The target is a DUF3253 domain-containing protein from Alphaproteobacteria.

Target sequence: MRADAESTILSFVASRPDGTTCPSEVARSLANDHNAPLEWRDYMPAVHEAVDALTARREITLSWKSVVMGERAGPYRISARKQNL

Starting antibody Fv, with heavy (HC) and light (LC) chains each numbered sequentially: VH: EVQLQESGPSLVKPSQTLSLTCSVTGDSVTNNEQSWIRKFPGNKLEYMGYISKKGKTIYHPSLKSRISITRDTSKNQHYLQLSSVTTEDTATYYCANGLFQYWGEGTLVTVSA VL: DIVLTQSPATLSVTPGDSVSLSCRASQSVDIYLHWYQQKSHESPRLLIKYASQSLSGIPSRFSGSGSGTDFTLSINSVETEDFGMYFCQQLDDKVLTFGGGTKLEIK

Structure prediction before any mutation:
């Protein structure tokens, strides 16, 4: 589950090199892949865990209202890693 | 090919329990979410609820005290029970999967004294 | 509950016309809205998922657009088999709801 969430997050950010993705988009994608679109919210913990792992490995950047955050706290959006940091 | 088919009585008396079966072929009931929807006279659709892949149920709040959705994985069926029915429960009842691509044919249930 | 208001209630057209059907949500549902067709004595048929995503087996004359609160189903060059009811459904909220429908009928 977390490995699938990590690869899904990385796919989203790769497809949006100058954009962002919300965690609910990732959860809904995972849920659809598992034939569980109505239970998509059950995938949010796995998405958050994957986000924490990818952030710790510096593979993604988190932000909210265009303000970058170092670790997940509250609402967030996900983007590709910024190399100049 | 996935197919869903509703079965059950077409006439139910007020205060009784409406009981319907959805028979699924071409896929397992545990491989998808399984939903119940009804269409009232006048073409109003209501989403009644579903049973998840793991057997968790979610119901429309207006029905929560009267509705039960269950399944039998060995028969590949899921079931709707609606207790204490009134004439306002007269509708065509459908089962569908959670992707809403596969629907049963629908079964008209009339609640009449 | 999120209320979906469909307009017009009835749309009378001649085959070959292009039409647009509206669905308006009482609060944002992002892109999480489906469109269905239902002909007399038939089950609903999923036409468009997630506001604008096409489905295998659905004619290309059907397309969807919009996000948030305002959604449109477009039918380019209506065919005689297209007459019937059209419903929108939101899947953003835990309590799923349908619109009241638009009847597409021959003029």
């Amino acid at each position: 589950m977390r490995a699938d969430a990590e690869s899904t997050i990385l796919s989203f950010v790769a497809s949006r090199p100058d954009g962002t993705t919300c965690p609910s988009e990732v959860a809904r994608s995972l849920a659809n892949d598992h034939n569980a679109p109505l239970e998509w919210r059950d995938y949010m913990p796995a998405v958050h865990e994957a986000v924490d792992a990818l952030t710790a490995r510096r593979e993604i950047t988190l932000s909210w209202k265009s303000v970058v955050m170092g670790e997940r706290a509250g609402p967030y959006r996900i983007s590709a890693r910024k190399q100049n940091l | 090919e996935v197919q869903l088919q509703e079965s059950g009585p077409s006439l139910v008396k007020p205060s009784q329990t409406l009981s319907l079966t959805c028979s699924v072929t071409g896929d397992s009931v545990t491989n998808n979410e399984q939903s119940w929807i009804r269409k009232f006279p006048g073409n109003k659709l209501e989403y009644m609820g579903y049973i998840s892949k793991k057997g968790k149920t979610i119901y429309h709040p207006s029905l929560k005290s009267r509705i039960s959705i269950t399944r039998d994985t060995s028969k590949n069926q899921h079931y709707l029970q609606l207790s204490s029915v009134t004439t306002e429960d007269t509708a065509t009842y459908y089962c569908a999967n959670g992707l809403f691509q596969y629907w049963g044919e629908g079964t008209l249930v009339t609640v009449s004294a | 509950d999120i209320v979906l208001t469909q307009s017009p209630a009835t749309l009378s057209v001649t085959p070959g016309d292009s039409v647009s059907l509206s669905c308006r949500a009482s609060q944002s549902v992002d892109i999480y809205l489906h469109w269905y067709q239902q002909k007399s004595h038939e089950s609903p048929r999923l036409l468009i998922k997630y506001a604008s995503q096409s489905l295998s087996g659905i004619p290309s004359r059907f397309s969807g657009s919009g996000s948030g609160t305002d959604f449109t189903l477009s039918i380019n060059s209506v065919e005689t088999e297209d007459f019937g009811m059209y419903f929108c459904q939101q899947l953003d909220d835990k309590v799923l709801t349908f619109g009241g429908g638009t009847k597409l009928e021959i003029k």

All structures and outcomes described here come from computation, and none has been measured in an experiment.

In round 1, HC Gly98Thr + HC Phe100Leu is inferior to the starting design by the score. Both positions lie in CDR-H3. HC Phe100 rests against target Leu38, whereas the smaller leucine finds no lasting contact, and the new threonine only grazes target Asn35. Lost hydrophobic packing is a plausible cause, though the two replacements cannot be separated. The starting sequence remains the working design.

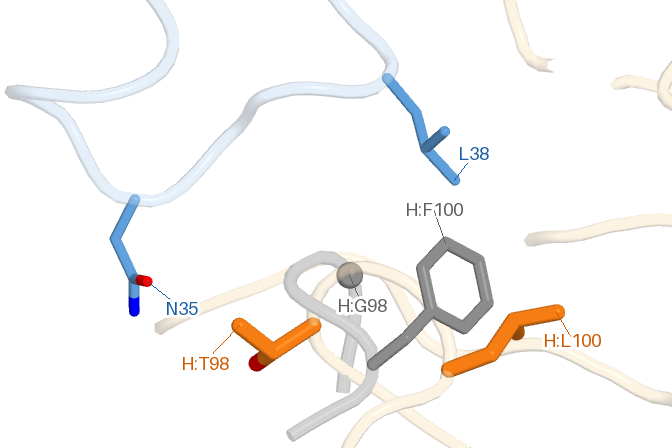
HC Gly98Thr + HC Phe100Leu near target Asn35 and Leu38, with old side chains in gray, new ones in orange and target residues in blue. Each close-up shows one of several predicted models, with close polar atoms joined by dashes; some don't hold up in repeat predictions, and the text doesn't count them.

Round 2 tries HC Gly98Arg + LC Tyr32Asp, and predicted affinity decreases sharply. In the working design, HC Gly98 sits just within reach of target Pro37 and Leu38, and LC Tyr32 in CDR-L1 lies against target Arg28. The variant cannot be placed reliably on the target, so its contacts are unknown. Arginine may crowd the target loop, and aspartate, despite a charge that complements Arg28, lacks the broad face of a ring.

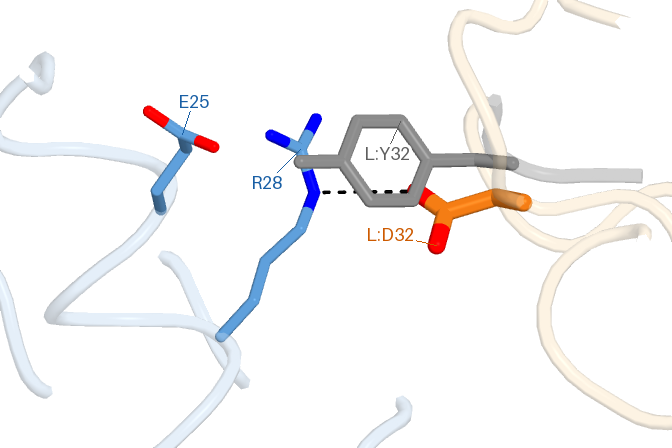
LC Tyr32Asp with target Glu25 and Arg28.

With HC Lys56Arg + LC Asp93Ser in round 3, predicted affinity is essentially unchanged. HC Lys56 in CDR-H2 forms a salt bridge with target Glu39, which arginine keeps while also reaching target Asp42. The serine gives up a marginal contact with target Arg41. Either positive side chain seems to serve at HC 56, but the pair brings no net gain and is not kept.

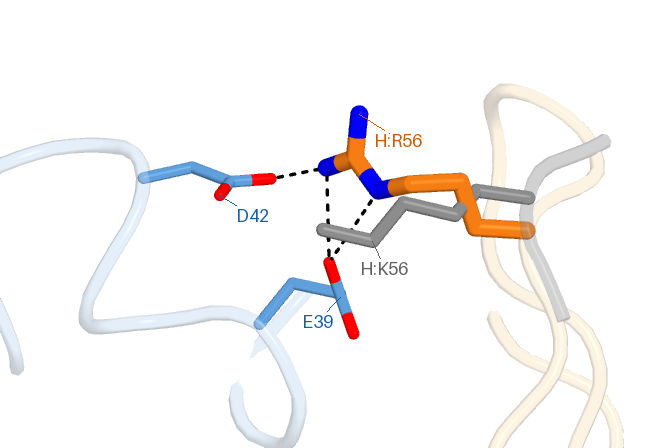
HC Lys56Arg with target Glu39 and Asp42.

Round 4, HC Leu99Gln + LC Val95Pro, is computed to be favorable. HC Leu99 in CDR-H3 offers only packing against target Pro37. Glutamine preserves this, and its amide adds hydrogen bonds to target Asn35 and the backbone of target Asn32, which suggests a better match to this polar patch.

Neither valine nor proline at LC 95 holds a contact with the target, but proline may reshape CDR-L3. In that loop, LC Lys94 gains a hydrogen bond to the backbone of target Leu38 and comes near the similarly charged target Arg41, while LC Asp92 loses its backbone hydrogen bond to that arginine. Both replacements enter the working design.

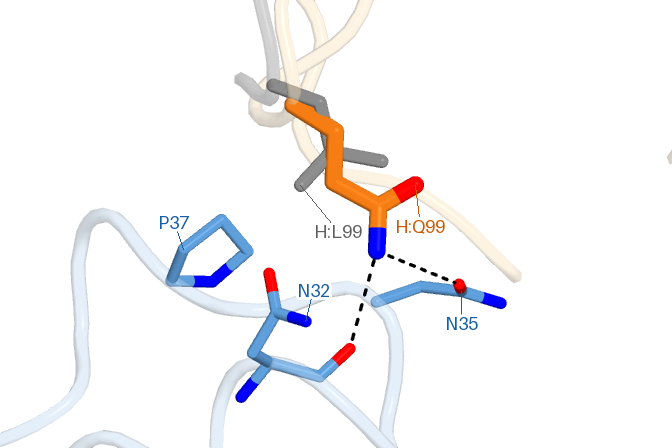
HC Leu99Gln with target Asn32, Asn35 and Pro37.

Round 5 introduces HC Asn32Arg + LC Ile31Tyr, and predicted affinity increases. HC Asn32 in CDR-H1 hardly reaches target Asn35, whereas the longer arginine lies against it and hydrogen bonds to it. In CDR-L1, LC Ile31 has no stable partner, but tyrosine meets target Glu25 with both packing and a hydrogen bond. A main-chain hydrogen bond also appears between HC Glu33 and target Asn35. Longer side chains with polar ends probably help by spanning gaps, and both are carried forward.

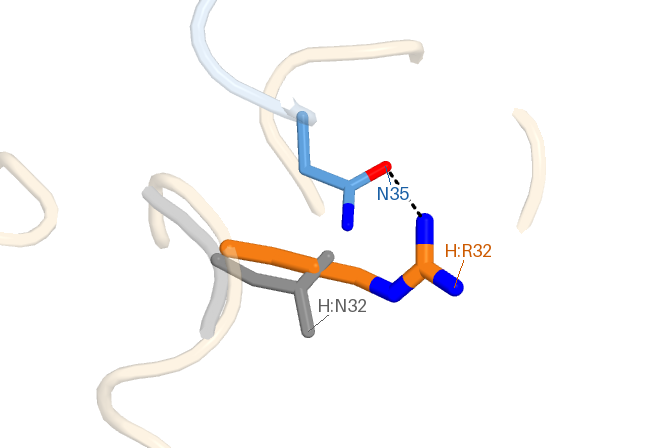
HC Asn32Arg beside target Asn35.

In round 6, HC Glu33Gly + HC Phe100Tyr is far inferior to the working design by the score. No dependable model of the complex emerges. HC Glu33 normally fits against target Ala36, Pro37 and Leu38 and hydrogen bonds to the backbone of Leu38 and Glu39, work that glycine has no side chain to do. That loss is a likely cause, although the added hydroxyl at HC 100 could also be unwelcome beside target Leu38.

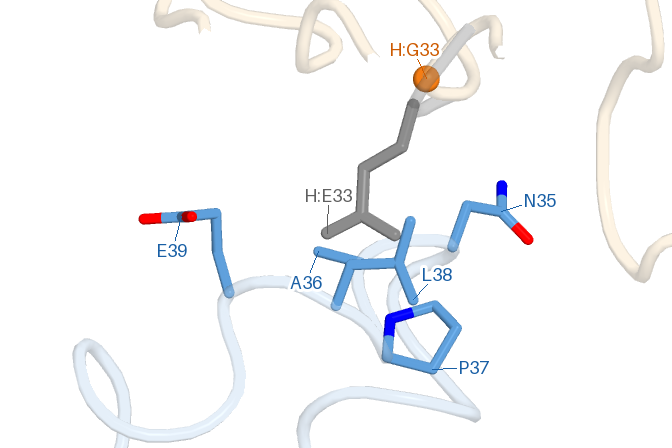
HC Glu33Gly, overlaid on the earlier design's pose, with target Asn35, Ala36, Pro37, Leu38 and Glu39.

Round 7 pairs HC Tyr50Asp + LC Tyr50Phe and gives much lower predicted affinity. HC Tyr50 in CDR-H2 covers target Leu38 and Glu39, with hydrogen bonds to Glu39 and the Leu38 backbone. LC Tyr50 in CDR-L2 leans on target Asn32 and hydrogen bonds to it. The variant's binding geometry is uncertain, but aspartate would remove a ring and put negative charge near Glu39, while phenylalanine would lack the hydroxyl that suits Asn32.

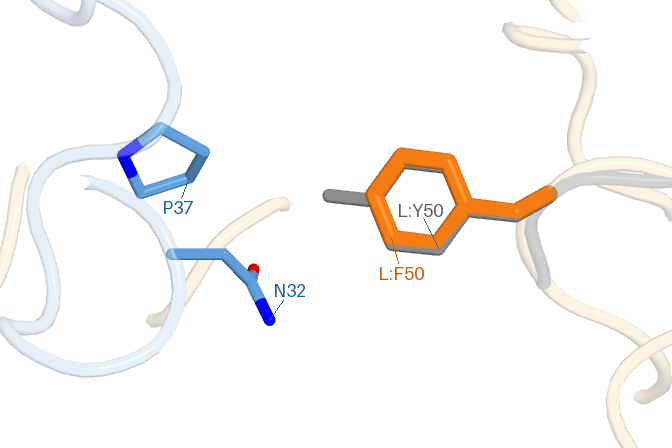
LC Tyr50Phe, overlaid on the earlier design's pose, with target Asn32 and Pro37.

Round 8 restores two starting residues with LC Tyr31Ile + LC Pro95Val, and predicted affinity decreases. Isoleucine gives up the contacts with target Glu25, while LC 95 again has no steady partner. The heavy chain is affected too: HC Glu33 loses its main-chain bond to target Asn35, HC Tyr50 its bond to the target Leu38 backbone, and HC Lys56 its packing against target Glu39. One or both light-chain positions may therefore help seat the whole Fv.

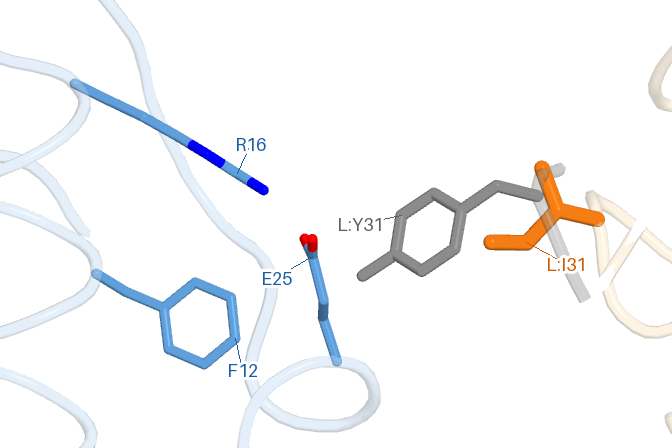
LC Tyr31Ile with target Phe12, Arg16 and Glu25.

HC Tyr50Ile + LC Tyr32Asp, in round 9, is computed to be strongly unfavorable. The modelled complex is too uncertain to show new contacts. Isoleucine is hydrophobic but cannot reproduce the tyrosine's hydrogen bonds to target Leu38 and Glu39, and aspartate again removes the ring beside target Arg28. Because LC Tyr32Asp also appears in round 2, the drop cannot be assigned to HC 50 alone.

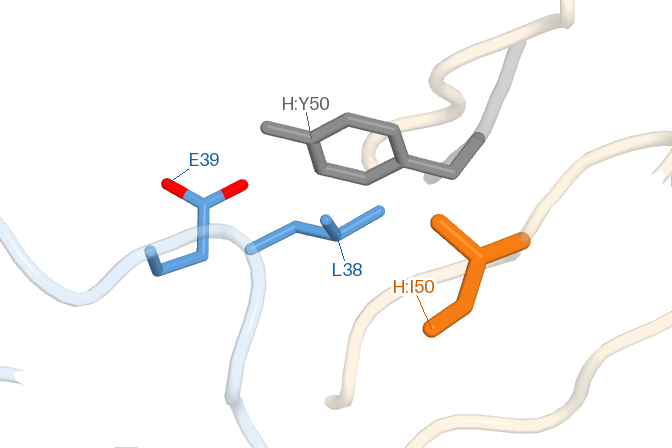
HC Tyr50Ile with target Leu38 and Glu39.

For HC Gln99Leu + LC Tyr31Ile in round 10, predicted affinity is much lower. Leucine still touches target Pro37 but cannot hydrogen bond to target Asn32 or Asn35, and the contacts with target Glu25 disappear again. So do the HC Glu33 main-chain bond to Asn35 and the packing of HC Lys56 against target Glu39. Round 8 shares LC Tyr31Ile and loses less, which suggests that HC Gln99 matters more than LC Pro95.

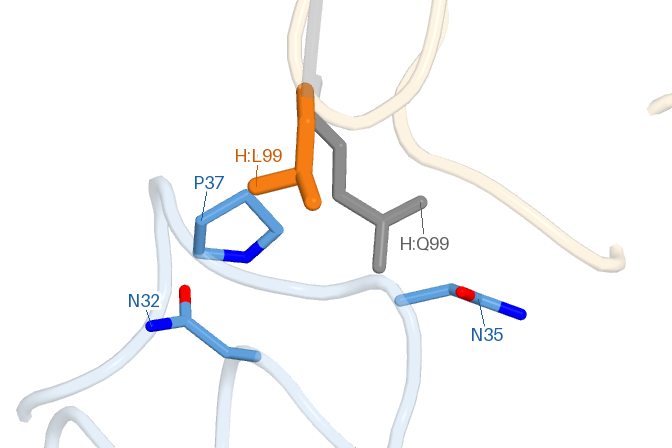
HC Gln99Leu with target Asn32, Asn35 and Pro37.

In round 11, LC Leu91Ile + LC Asp92His is superior by the score. Beforehand, both CDR-L3 residues hydrogen bond to target Arg28 through their backbones, and the aspartate also forms a salt bridge with it. Afterwards, LC His92 keeps its backbone bond, the salt bridge is gone and LC Ile91 only brushes the arginine. These contacts do not explain the gain. Both replacements join the working design.

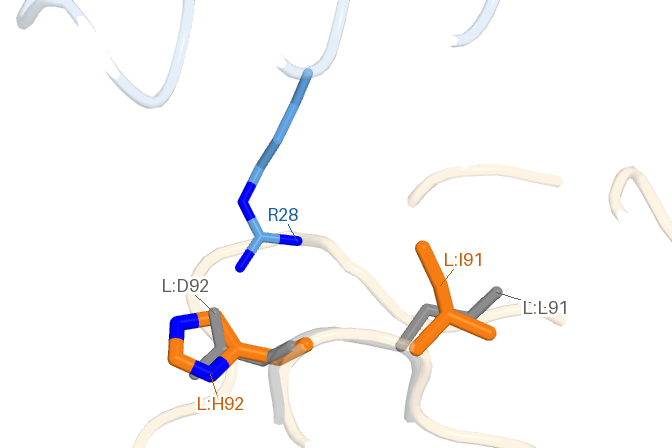
LC Leu91Ile + LC Asp92His beside target Arg28.

Round 12 makes HC Glu33Gln + HC Lys56Asn, and predicted affinity decreases steeply. Glutamine retains the hydrogen bonds to the target backbone but no longer lies against target Pro37. The short, neutral asparagine loses both the salt bridge and the packing with target Glu39. Leaving that acid without its positive partner is a likely cost, and a neutral amide at HC 33 may also accept backbone hydrogen bonds less strongly than a carboxylate.

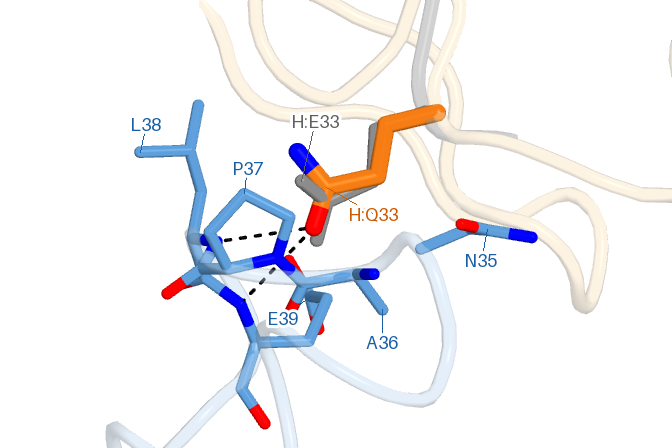
HC Glu33Gln with target Asn35, Ala36, Pro37, Leu38 and Glu39.

The round 13 pair, HC Ser35Arg + LC Tyr50Glu, is computed to be highly unfavorable. With no trustworthy placement for the variant, only the old contacts offer clues. The small HC Ser35 lies at the edge of target Leu38, where a long, charged arginine may not fit. Glutamate at LC 50 removes the ring that rests on target Asn32.

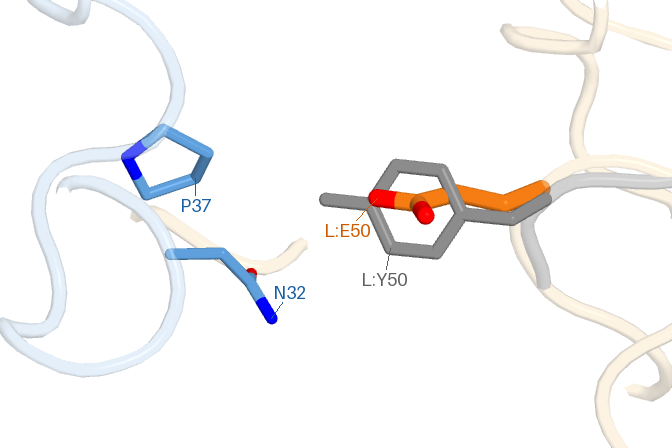
LC Tyr50Glu, overlaid on the earlier design's pose, with target Asn32 and Pro37.

Round 14 brings HC Tyr50Trp + HC Gly98Tyr, which is far inferior by the score. Both replacements add bulk near target Leu38, and how the variant would sit is unresolved. Tryptophan is aromatic but differs in shape and lacks the tyrosine hydroxyl, so crowding and lost hydrogen bonds are both possible causes.

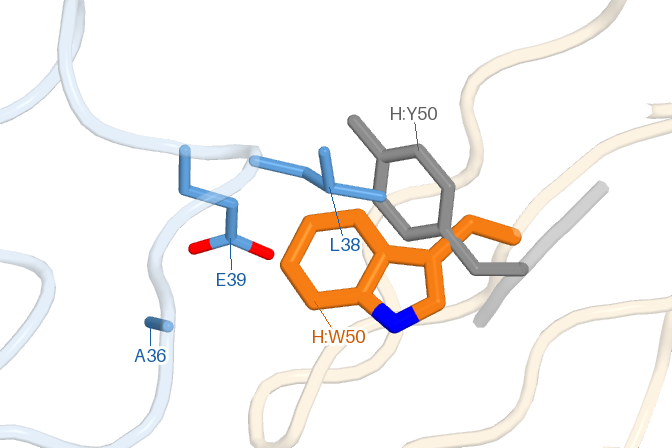
HC Tyr50Trp with target Ala36, Leu38 and Glu39.

With HC Arg32Ser + HC Gly98Phe in round 15, predicted affinity is lower. Serine scarcely reaches target Asn35, losing the arginine's hydrogen bond and packing, and phenylalanine finds no consistent contact. A new salt bridge between LC Lys94 and target Glu39 apparently does not compensate. The model can thus accommodate a large residue at HC 98, but shows no use for it, and the working design stays as it is.

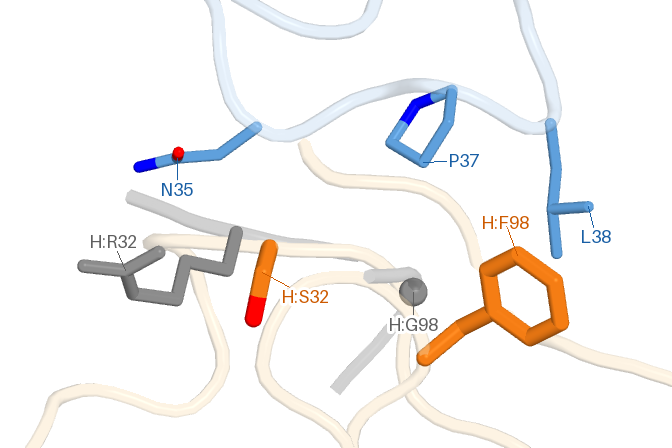
HC Arg32Ser + HC Gly98Phe with target Asn35, Pro37 and Leu38.

The best design overall is the one from round 11, carrying HC Asn32Arg + HC Leu99Gln + LC Ile31Tyr + LC Leu91Ile + LC Asp92His + LC Val95Pro. Its predicted affinity is much higher than that of the starting design, and its interface is modelled with confidence.

Final sequence: VH: EVQLQESGPSLVKPSQTLSLTCSVTGDSVTNREQSWIRKFPGNKLEYMGYISKKGKTIYHPSLKSRISITRDTSKNQHYLQLSSVTTEDTATYYCANGQFQYWGEGTLVTVSA VL: DIVLTQSPATLSVTPGDSVSLSCRASQSVDYYLHWYQQKSHESPRLLIKYASQSLSGIPSRFSGSGSGTDFTLSINSVETEDFGMYFCQQIHDKPLTFGGGTKLEIK

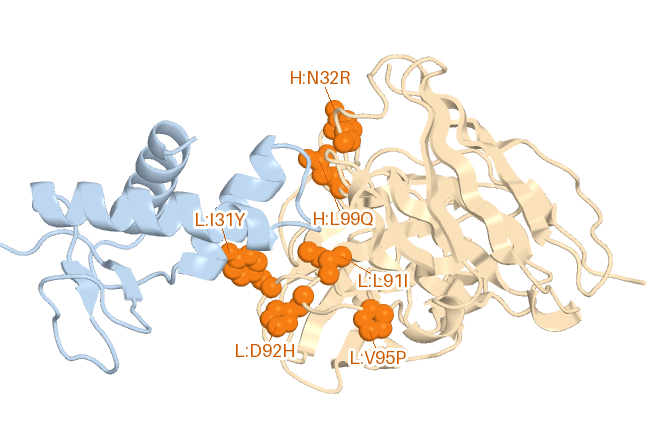
The whole final complex, with the target in pale blue, the binder in pale orange and side chains that differ from the start as orange spheres.

The predictions favor a binder that holds the target loop from Asn35 to Glu39 through both packing and hydrogen bonds, including bonds to its backbone. HC Glu33 supplies a carboxylate for that backbone, HC Tyr50 a ring and hydroxyl for Leu38 and Glu39, and lysine or arginine at HC 56 a positive charge for Glu39. HC Phe100 and LC Leu96 give target Leu38 hydrophobic neighbors, while the long polar side chains of HC Arg32 and HC Gln99 reach target Asn35.

Along the target's helical surface, the favored side chains are tyrosines: LC Tyr31 for Glu25, LC Tyr32 for Arg28 and LC Tyr50 for Asn32. In CDR-L3, LC Ile91 and His92 are preferred as a pair, so a salt bridge to target Arg28 appears dispensable.

The predictions argue against replacing the interface tyrosines, shortening or neutralizing HC 33 and HC 56, giving up the polar reach of HC 32 and HC 99, and enlarging HC Ser35 or HC Gly98. Every round changes two residues, so each preference at a single position remains an inference.